How can a small helical protein grip a surface that mixes positive charges with greasy and polar side chains? Burying a charge is costly unless it finds a partner, and a hydrophobic group helps only where it fits. That is the problem posed by this largely helical site on Cmr5, a CRISPR type III-B protein from an Ignavibacteriota bacterium.

Target: MNKEILNKVKVSFAQGEREFQNAKQNLNVYYDGKIRTIARRAVGFYVDGYVIFTNKKHYGNSFMNHLRGLENDKTIPTEINNSASALTMKMKNEELTGKEAIKHAEILISFCKEELNKFIIKENRNEI

Starting binder, a 64-residue minibinder: MSEKLLKALKKAKKLGKKYMDEDDFNELADEMLEAIEHNDDENLQTLIEIMEDFAEYLKEKAKQ

Predicted complex (target, then binder):
Amino acid sequence: MNKEILNKVKVSFAQGEREFQNAKQNLNVYYDGKIRTIARRAVGFYVDGYVIFTNKKHYGNSFMNHLRGLENDKTIPTEINNSASALTMKMKNEELTGKEAIKHAEILISFCKEELNKFIIKENRNEI
Amino acid sequence: MSEKLLKALKKAKKLGKKYMDEDDFNELADEMLEAIEHNDDENLQTLIEIMEDFAEYLKEKAKQ
Repeated sequence: MNKEILNKVKVSFAQGEREFQNAKQNLNVYYDGKIRTIARRAVGFYVDGYVIFTNKKHYGNSFMNHLRGLENDKTIPTEINNSASALTMKMKNEELTGKEAIKHAEILISFCKEELNKFIIKENRNEI
Repeated sequence: MSEKLLKALKKAKKLGKKYMDEDDFNELADEMLEAIEHNDDENLQTLIEIMEDFAEYLKEKAKQ
């Protein structure tokens, strides 16, 4: 993977991190619906980067498609599928508070970061 | 709310009502109403995009 692609991934992760911090810092200021939306968008930006280095373009283009991609992807841990499902469950479950949305977003974001670290380590071995 | 945003909202709800499960449509519509009550046009625009995305996904699945 060349440096240009890695830079695109890092830019997407940075955008996701800004959104995620916005949700966390405003948890007790914004109404729960806004926190849920920001948390979902934060994960969407991280998955933008994840799709680039894993080449999983079939996830689609929107942040909701990215959440559905993680939810339905049989190649990743079930824990990640479950957190993606929970983050979209507000449509059927009134229990998803802003705090719970941030919790699931953090799990999904950590997954994307870990997968990038694994990818970078693998790429360094192949180039050196 | 702007006339452009209102037009987008009506279009999204028409598409969502046609293709989305009724419970999912009603819940997302409730989130949209909450955004309207808070005068949160930014969040409302995002929720419009979510509804269009859901409806378009389900419309595409129905063609298979």

Every structure and every effect on binding here is computed, not measured. Each trial alters the incumbent, the best design so far, and is compared with it.

Q: If E27K/E31L/A35L were made, would binding to the target suffer?

A: Yes, predicted binding suffers badly, and no reliable pose emerges. On binder helix 2, E27 lay against target M91, E31 formed a salt bridge with target R36, and A35 grazed target Y31. Leucine cannot keep that bridge, but the three changes share the blame.

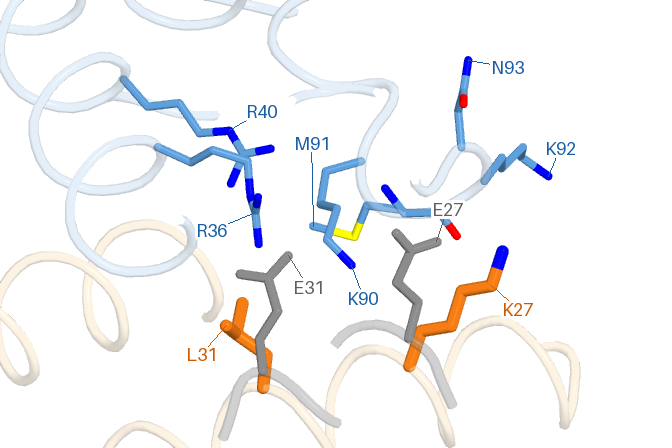
E27K and E31L overlaid on the earlier pose near target R36, R40 and M91, with old side chains gray, new ones orange and target residues blue. Throughout, dashed lines are the polar contacts of just the one model drawn; the text goes by what most predictions agree on, which may be fewer bonds.

Q: Could you help me understand how E31Y affects recognition of the target?

A: Predicted recognition suffers, and the pose becomes uncertain. This isolates binder position 31, suggesting that a neutral ring is no substitute for a carboxylate beside target R36.

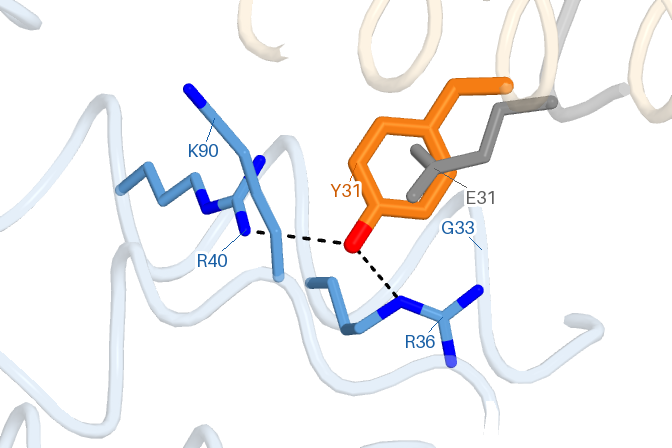
E31Y near target R36 and R40.

Q: Does the T46L variant outperform the incumbent at binding?

A: No, it is predicted to underperform greatly, with no dependable pose. T46, on binder helix 3, touched target T37 and hydrogen-bonded to target R41. Leucine lacks the hydroxyl and may be too bulky.

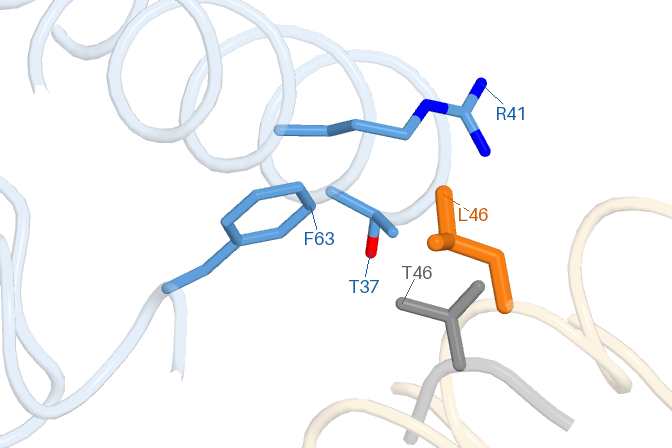
T46L near target T37 and R41.

Q: If E34D/D40E were made, would binding suffer?

A: Yes, severely in the prediction, which finds no settled pose. Binder E34 and the loop residue D40 both rested on target Y31, and D40 also hydrogen-bonded to it and paired with target K34. Both charges survive, so side-chain length probably matters at one or both positions.

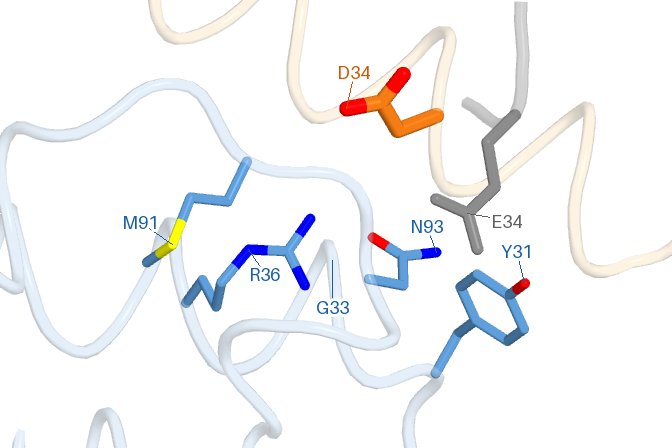
E34D near target Y31 and R36.

Q: What does N43G do to recognition?

A: Predicted recognition suffers, leaving the placement in doubt. N43, on binder helix 3, hydrogen-bonded to target Y31 and T37 and lay against target K34. Glycine offers no side chain for this and can loosen a helix.

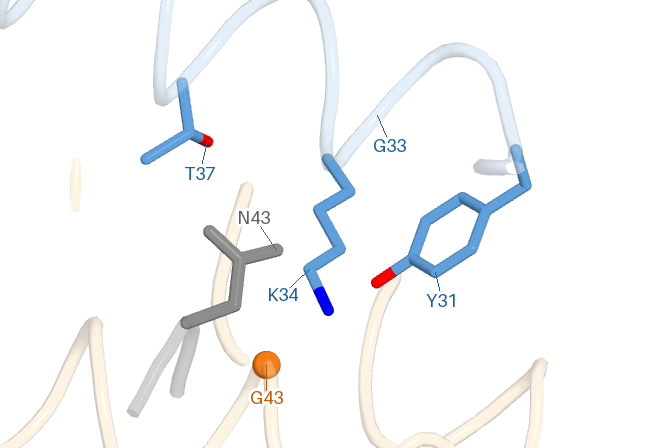
N43G near target Y31, K34 and T37.

Q: Does D23E/E27F/D30Y outperform the incumbent?

A: Yes, it is predicted to outperform, and it becomes the incumbent. Where binder E27 met only target M91, F27 nestles among target R40, M64, T88, M89 and N93. Binder Y30 gains contact with target N93, while E23 merely brushes target K90, and N43 loses its hydrogen bond to target T37. A ring covering methionines and an arginine's stem is a plausible cause, though no change is isolated.

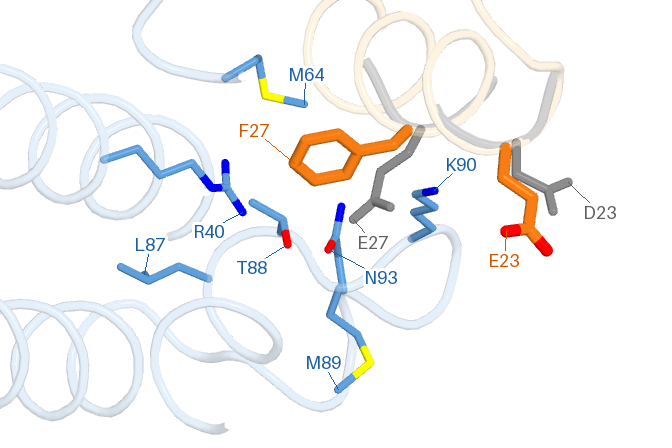
E27F and D23E near target R40, M64, M89 and K90, with the old binder overlaid on the new pose.

Q: If N43S were made, would binding suffer?

A: Yes, predicted binding drops sharply, with no trustworthy pose. Serine can form hydrogen bonds, but is probably too short to reach target Y31 while touching K34 and T37, as binder N43 did.

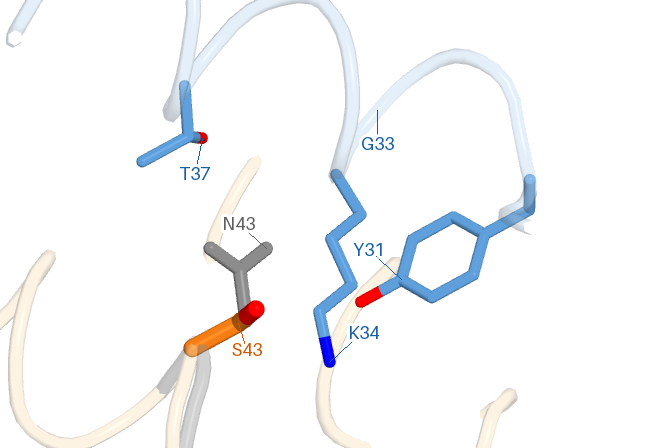
N43S overlaid on the earlier pose near target Y31, K34 and T37.

Q: How does E31S affect recognition?

A: Recognition is predicted to suffer. In the incumbent, binder E31 bridges both R36 and R40 of the target, whereas serine makes no lasting contact. With large and small neutral replacements both faring worse, the missing charge is the likely reason.

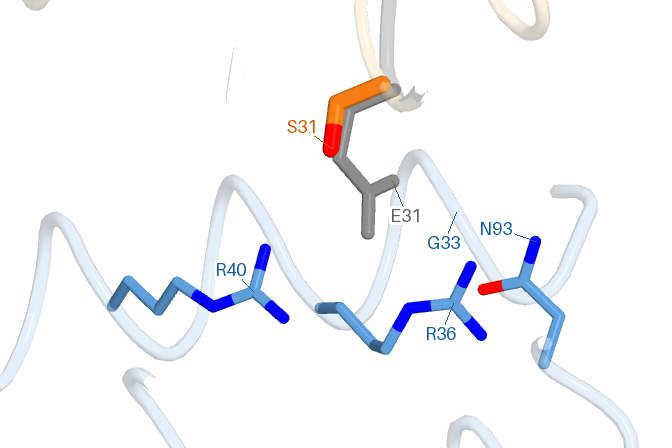
E31S near target R36 and R40.

Q: Does D24G outperform the incumbent?

A: No, it underperforms in the prediction. D24, on binder helix 2, formed a salt bridge with target R68, which glycine scarcely reaches. Binder F27 also slips off target M89, and contacts gained along helix 3 apparently do not compensate.

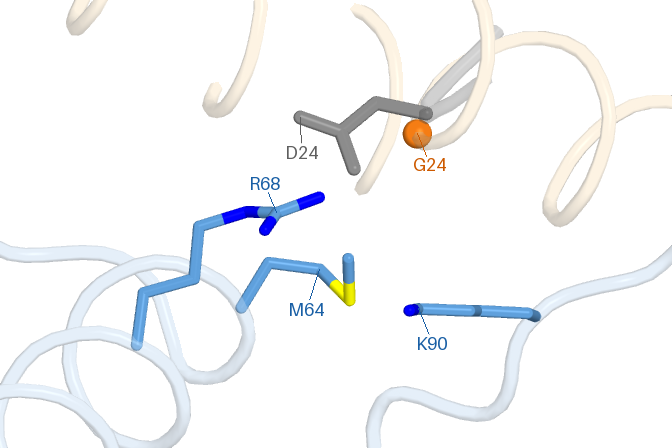
D24G near target M64 and R68.

Q: If F27L/E31S/E42F were made, would binding suffer?

A: Yes, the predicted loss is large, and no clear pose remains. The binder gives up its ring at 27, the acid facing target R36 and R40, and E42's salt bridge to target K34. Only E31S is already known to cost something alone.

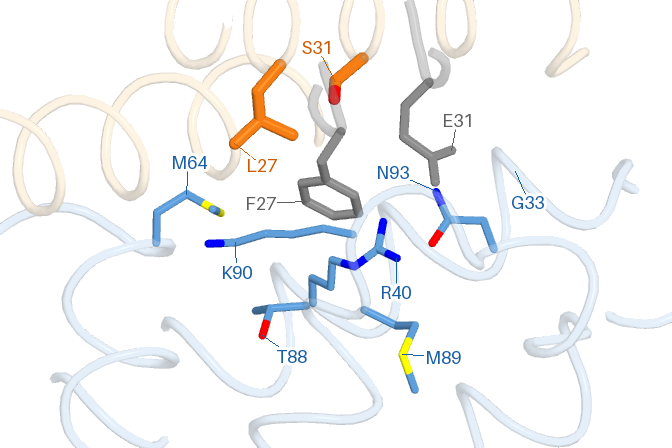
F27L and E31S overlaid on the earlier pose near target R40, M64 and M89.

Q: What is the effect of F27V/E31D/Y57I on recognition?

A: Predicted recognition suffers. Binder D31 keeps both arginine bridges, but V27 retains only target M89 from the ring's broad patch. Binder I57 trades target G60 for S62 while keeping N65, and E42 loses its bridge to target K34. Reduced packing at 27 is one possible cause among several.

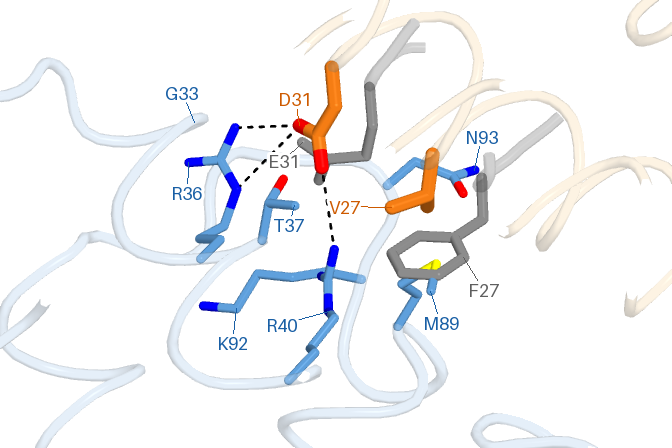
F27V and E31D near target R36, R40 and M89.

Q: Does E31D/D40W/Y57Q outperform the incumbent?

A: No, it is predicted to fall far behind, without a credible pose. Binder D31 could still form its bridges in the previous trial, so suspicion falls on W40, which cannot pair with target K34, and Q57, which removes a ring from target G60 and N65.

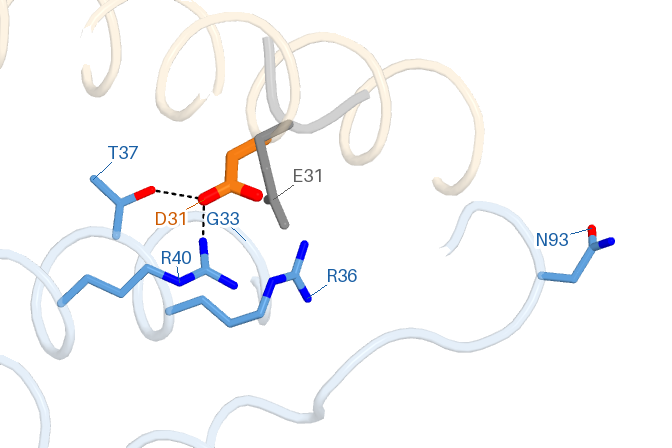
E31D near target R36 and R40.

Q: If D53V/F54L were made, would binding suffer?

A: Yes, predicted binding suffers. Binder position 53 only skims target S62 with either residue. F54, on binder helix 3, sat against target M64 and N65, which leucine hardly reaches, so the lost ring is the likelier cause.

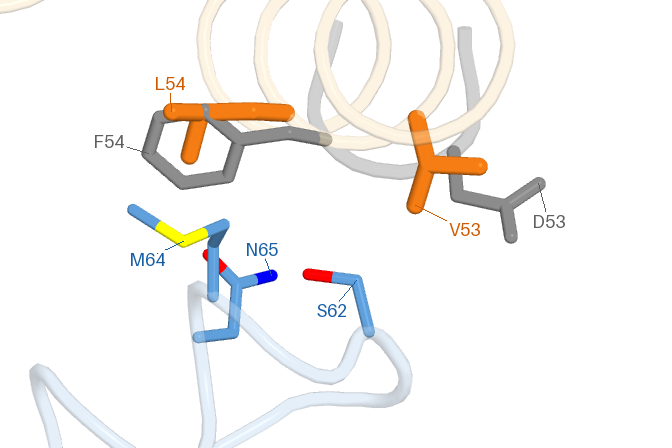
F54L and D53V near target S62, M64 and N65.

Q: Could you explain how F54Y affects recognition?

A: Predicted recognition improves, and this variant becomes the incumbent. Binder Y54 covers target M64 and N65 as phenylalanine did, while D24 gains contact with target M64 and F27 loses target M89. The hydroxyl may suit this partly polar spot, but no new hydrogen bond appears to explain the gain.

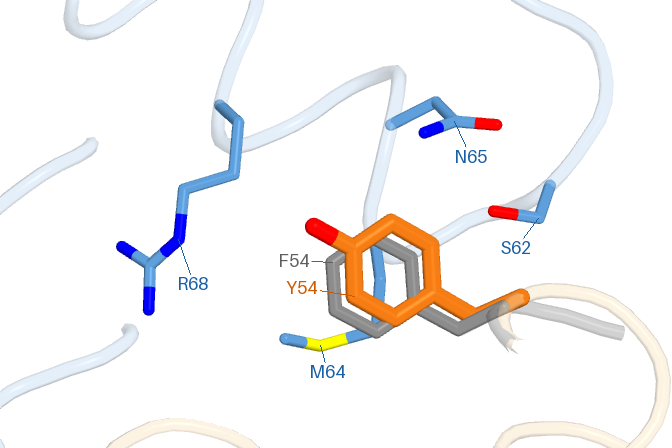
F54Y near target M64, N65 and R68.

Q: Does E23K/D53E outperform the incumbent?

A: No, they are predicted to perform alike, so the incumbent stays. Binder residue 23 leans on target K90 with either charge, and 53 still just skims target S62, although L47 loses target T37. Both changed positions look tolerant.

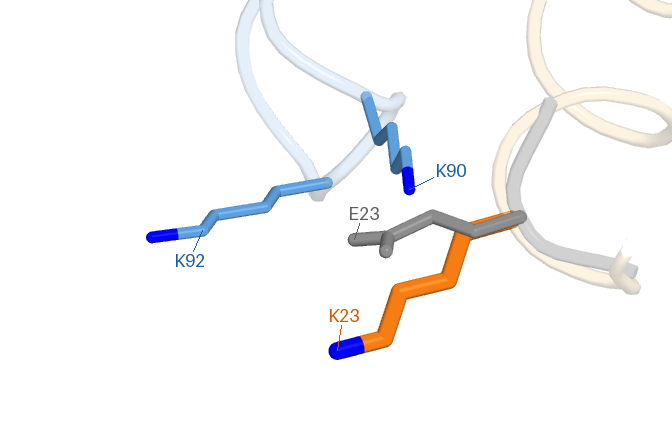
E23K near target K90 and K92.

Q: If E3K/E37K were made, would binding suffer?

A: No, predicted binding actually improves, and both changes are carried forward. Neither position, on binder helices 1 and 2 respectively, makes sustained contact with the target before or after, and binder E34 loses its contact with target Y31. The contacts do not explain this result.

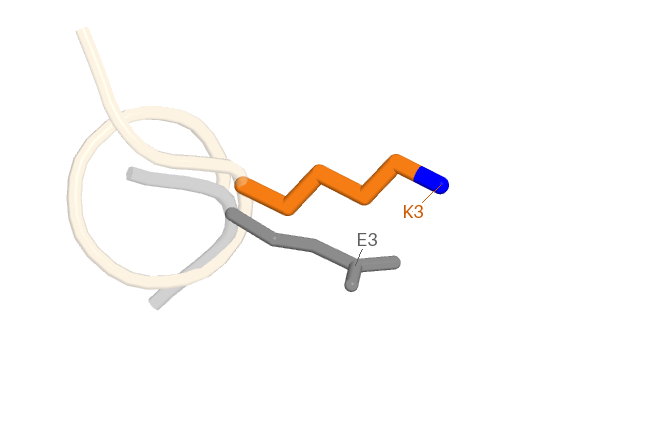
E3K, with no target residue near enough to draw.

Q: How does E23D/F27E/Y54W affect recognition?

A: Predicted recognition suffers greatly. Binder D23 gains a salt bridge to target K92, and E27 hydrogen-bonds to the backbone of target K90, but the ring's contacts with target R40, M64 and T88 vanish. Binder W54 keeps target M64 and exchanges N65 for R68. The new polar links seem a poor trade for the lost packing.

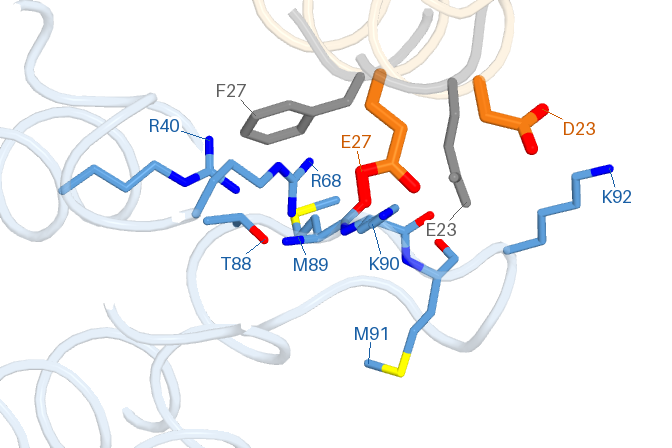
F27E and E23D near target R40, M89, K90 and K92.

Q: Does Y30F/E31Y/D40R outperform the incumbent?

A: No, it is predicted to do far worse, and its pose is unresolved. Binder F30 lacks the hydroxyl that bonded to target E95, and the binder's new Y31 cannot form salt bridges to the arginines. D40R puts a positive charge where an acid paired with target K34. Any of these could contribute.

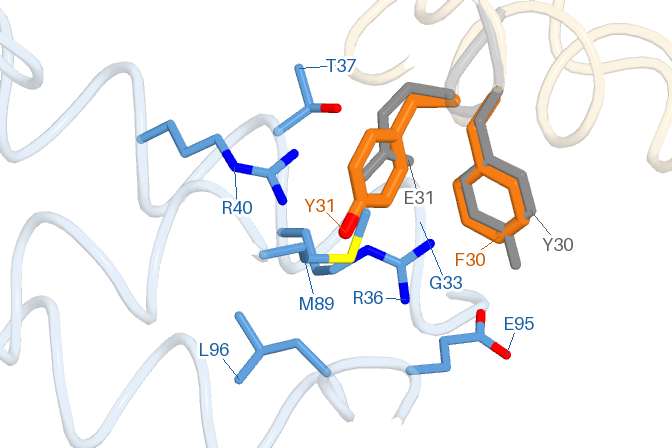
E31Y and Y30F overlaid on the earlier pose near target R36, R40 and E95.

Q: If Y30D/T46R/A62E were made, would binding suffer?

A: Yes, predicted binding suffers heavily. Binder D30 loses the hydrogen bond to target E95, and position 62 stays out of contact. Binder R46 touches target T37, I38 and R41 but brings its charge close to target K34 and R41, while N43 loses its hydrogen bond to target Y31. Repulsion may contribute, as may bulk, given the result with leucine at 46.

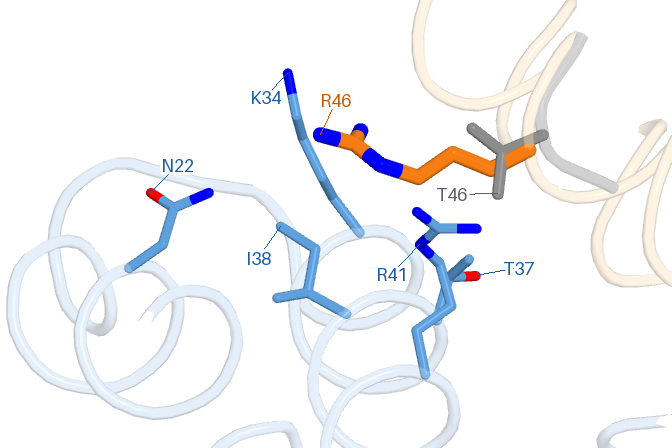
T46R near target K34, T37, I38 and R41.

The best design overall carries E3K/D23E/E27F/D30Y/E37K/F54Y. It is predicted to bind far better than the start, with a confidently modelled interface.

Final binder: MSKKLLKALKKAKKLGKKYMDEEDFNFLAYEMLEAIKHNDDENLQTLIEIMEDYAEYLKEKAKQ

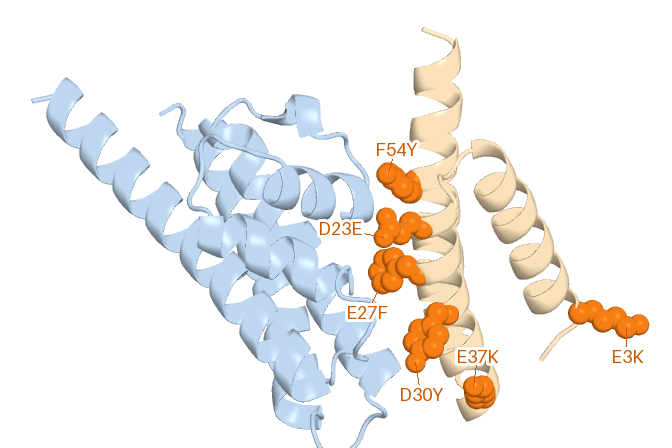
The final complex, with the target pale blue, the binder pale orange and side chains that differ from the start as orange spheres.

What does this target want? The predictions favor acids facing its basic residues: binder E31 at target R36 and R40, D24 at target R68, and D40 and E42 at target K34. Single changes support the first two, while the others were altered only in combinations.

They also favor aromatic rings around target M64, with phenylalanine at binder 27 and tyrosine at 54. Binder Y30 bonds to target E95 and Y57 covers target G60 and N65, though neither was tested alone. Around target Y31, T37 and R41, the preference is for compact polar residues that fit, namely binder N43 and T46. Binder 23 and 53 appear to have more freedom, and the lysines at 3 and 37 are favored as a pair for reasons that remain unclear.

The predictions argue against neutralizing binder 24 or 31, shortening 43, enlarging 46, replacing the rings at 27 and 54 with smaller side chains, or placing positive charge beside target K34 and R41.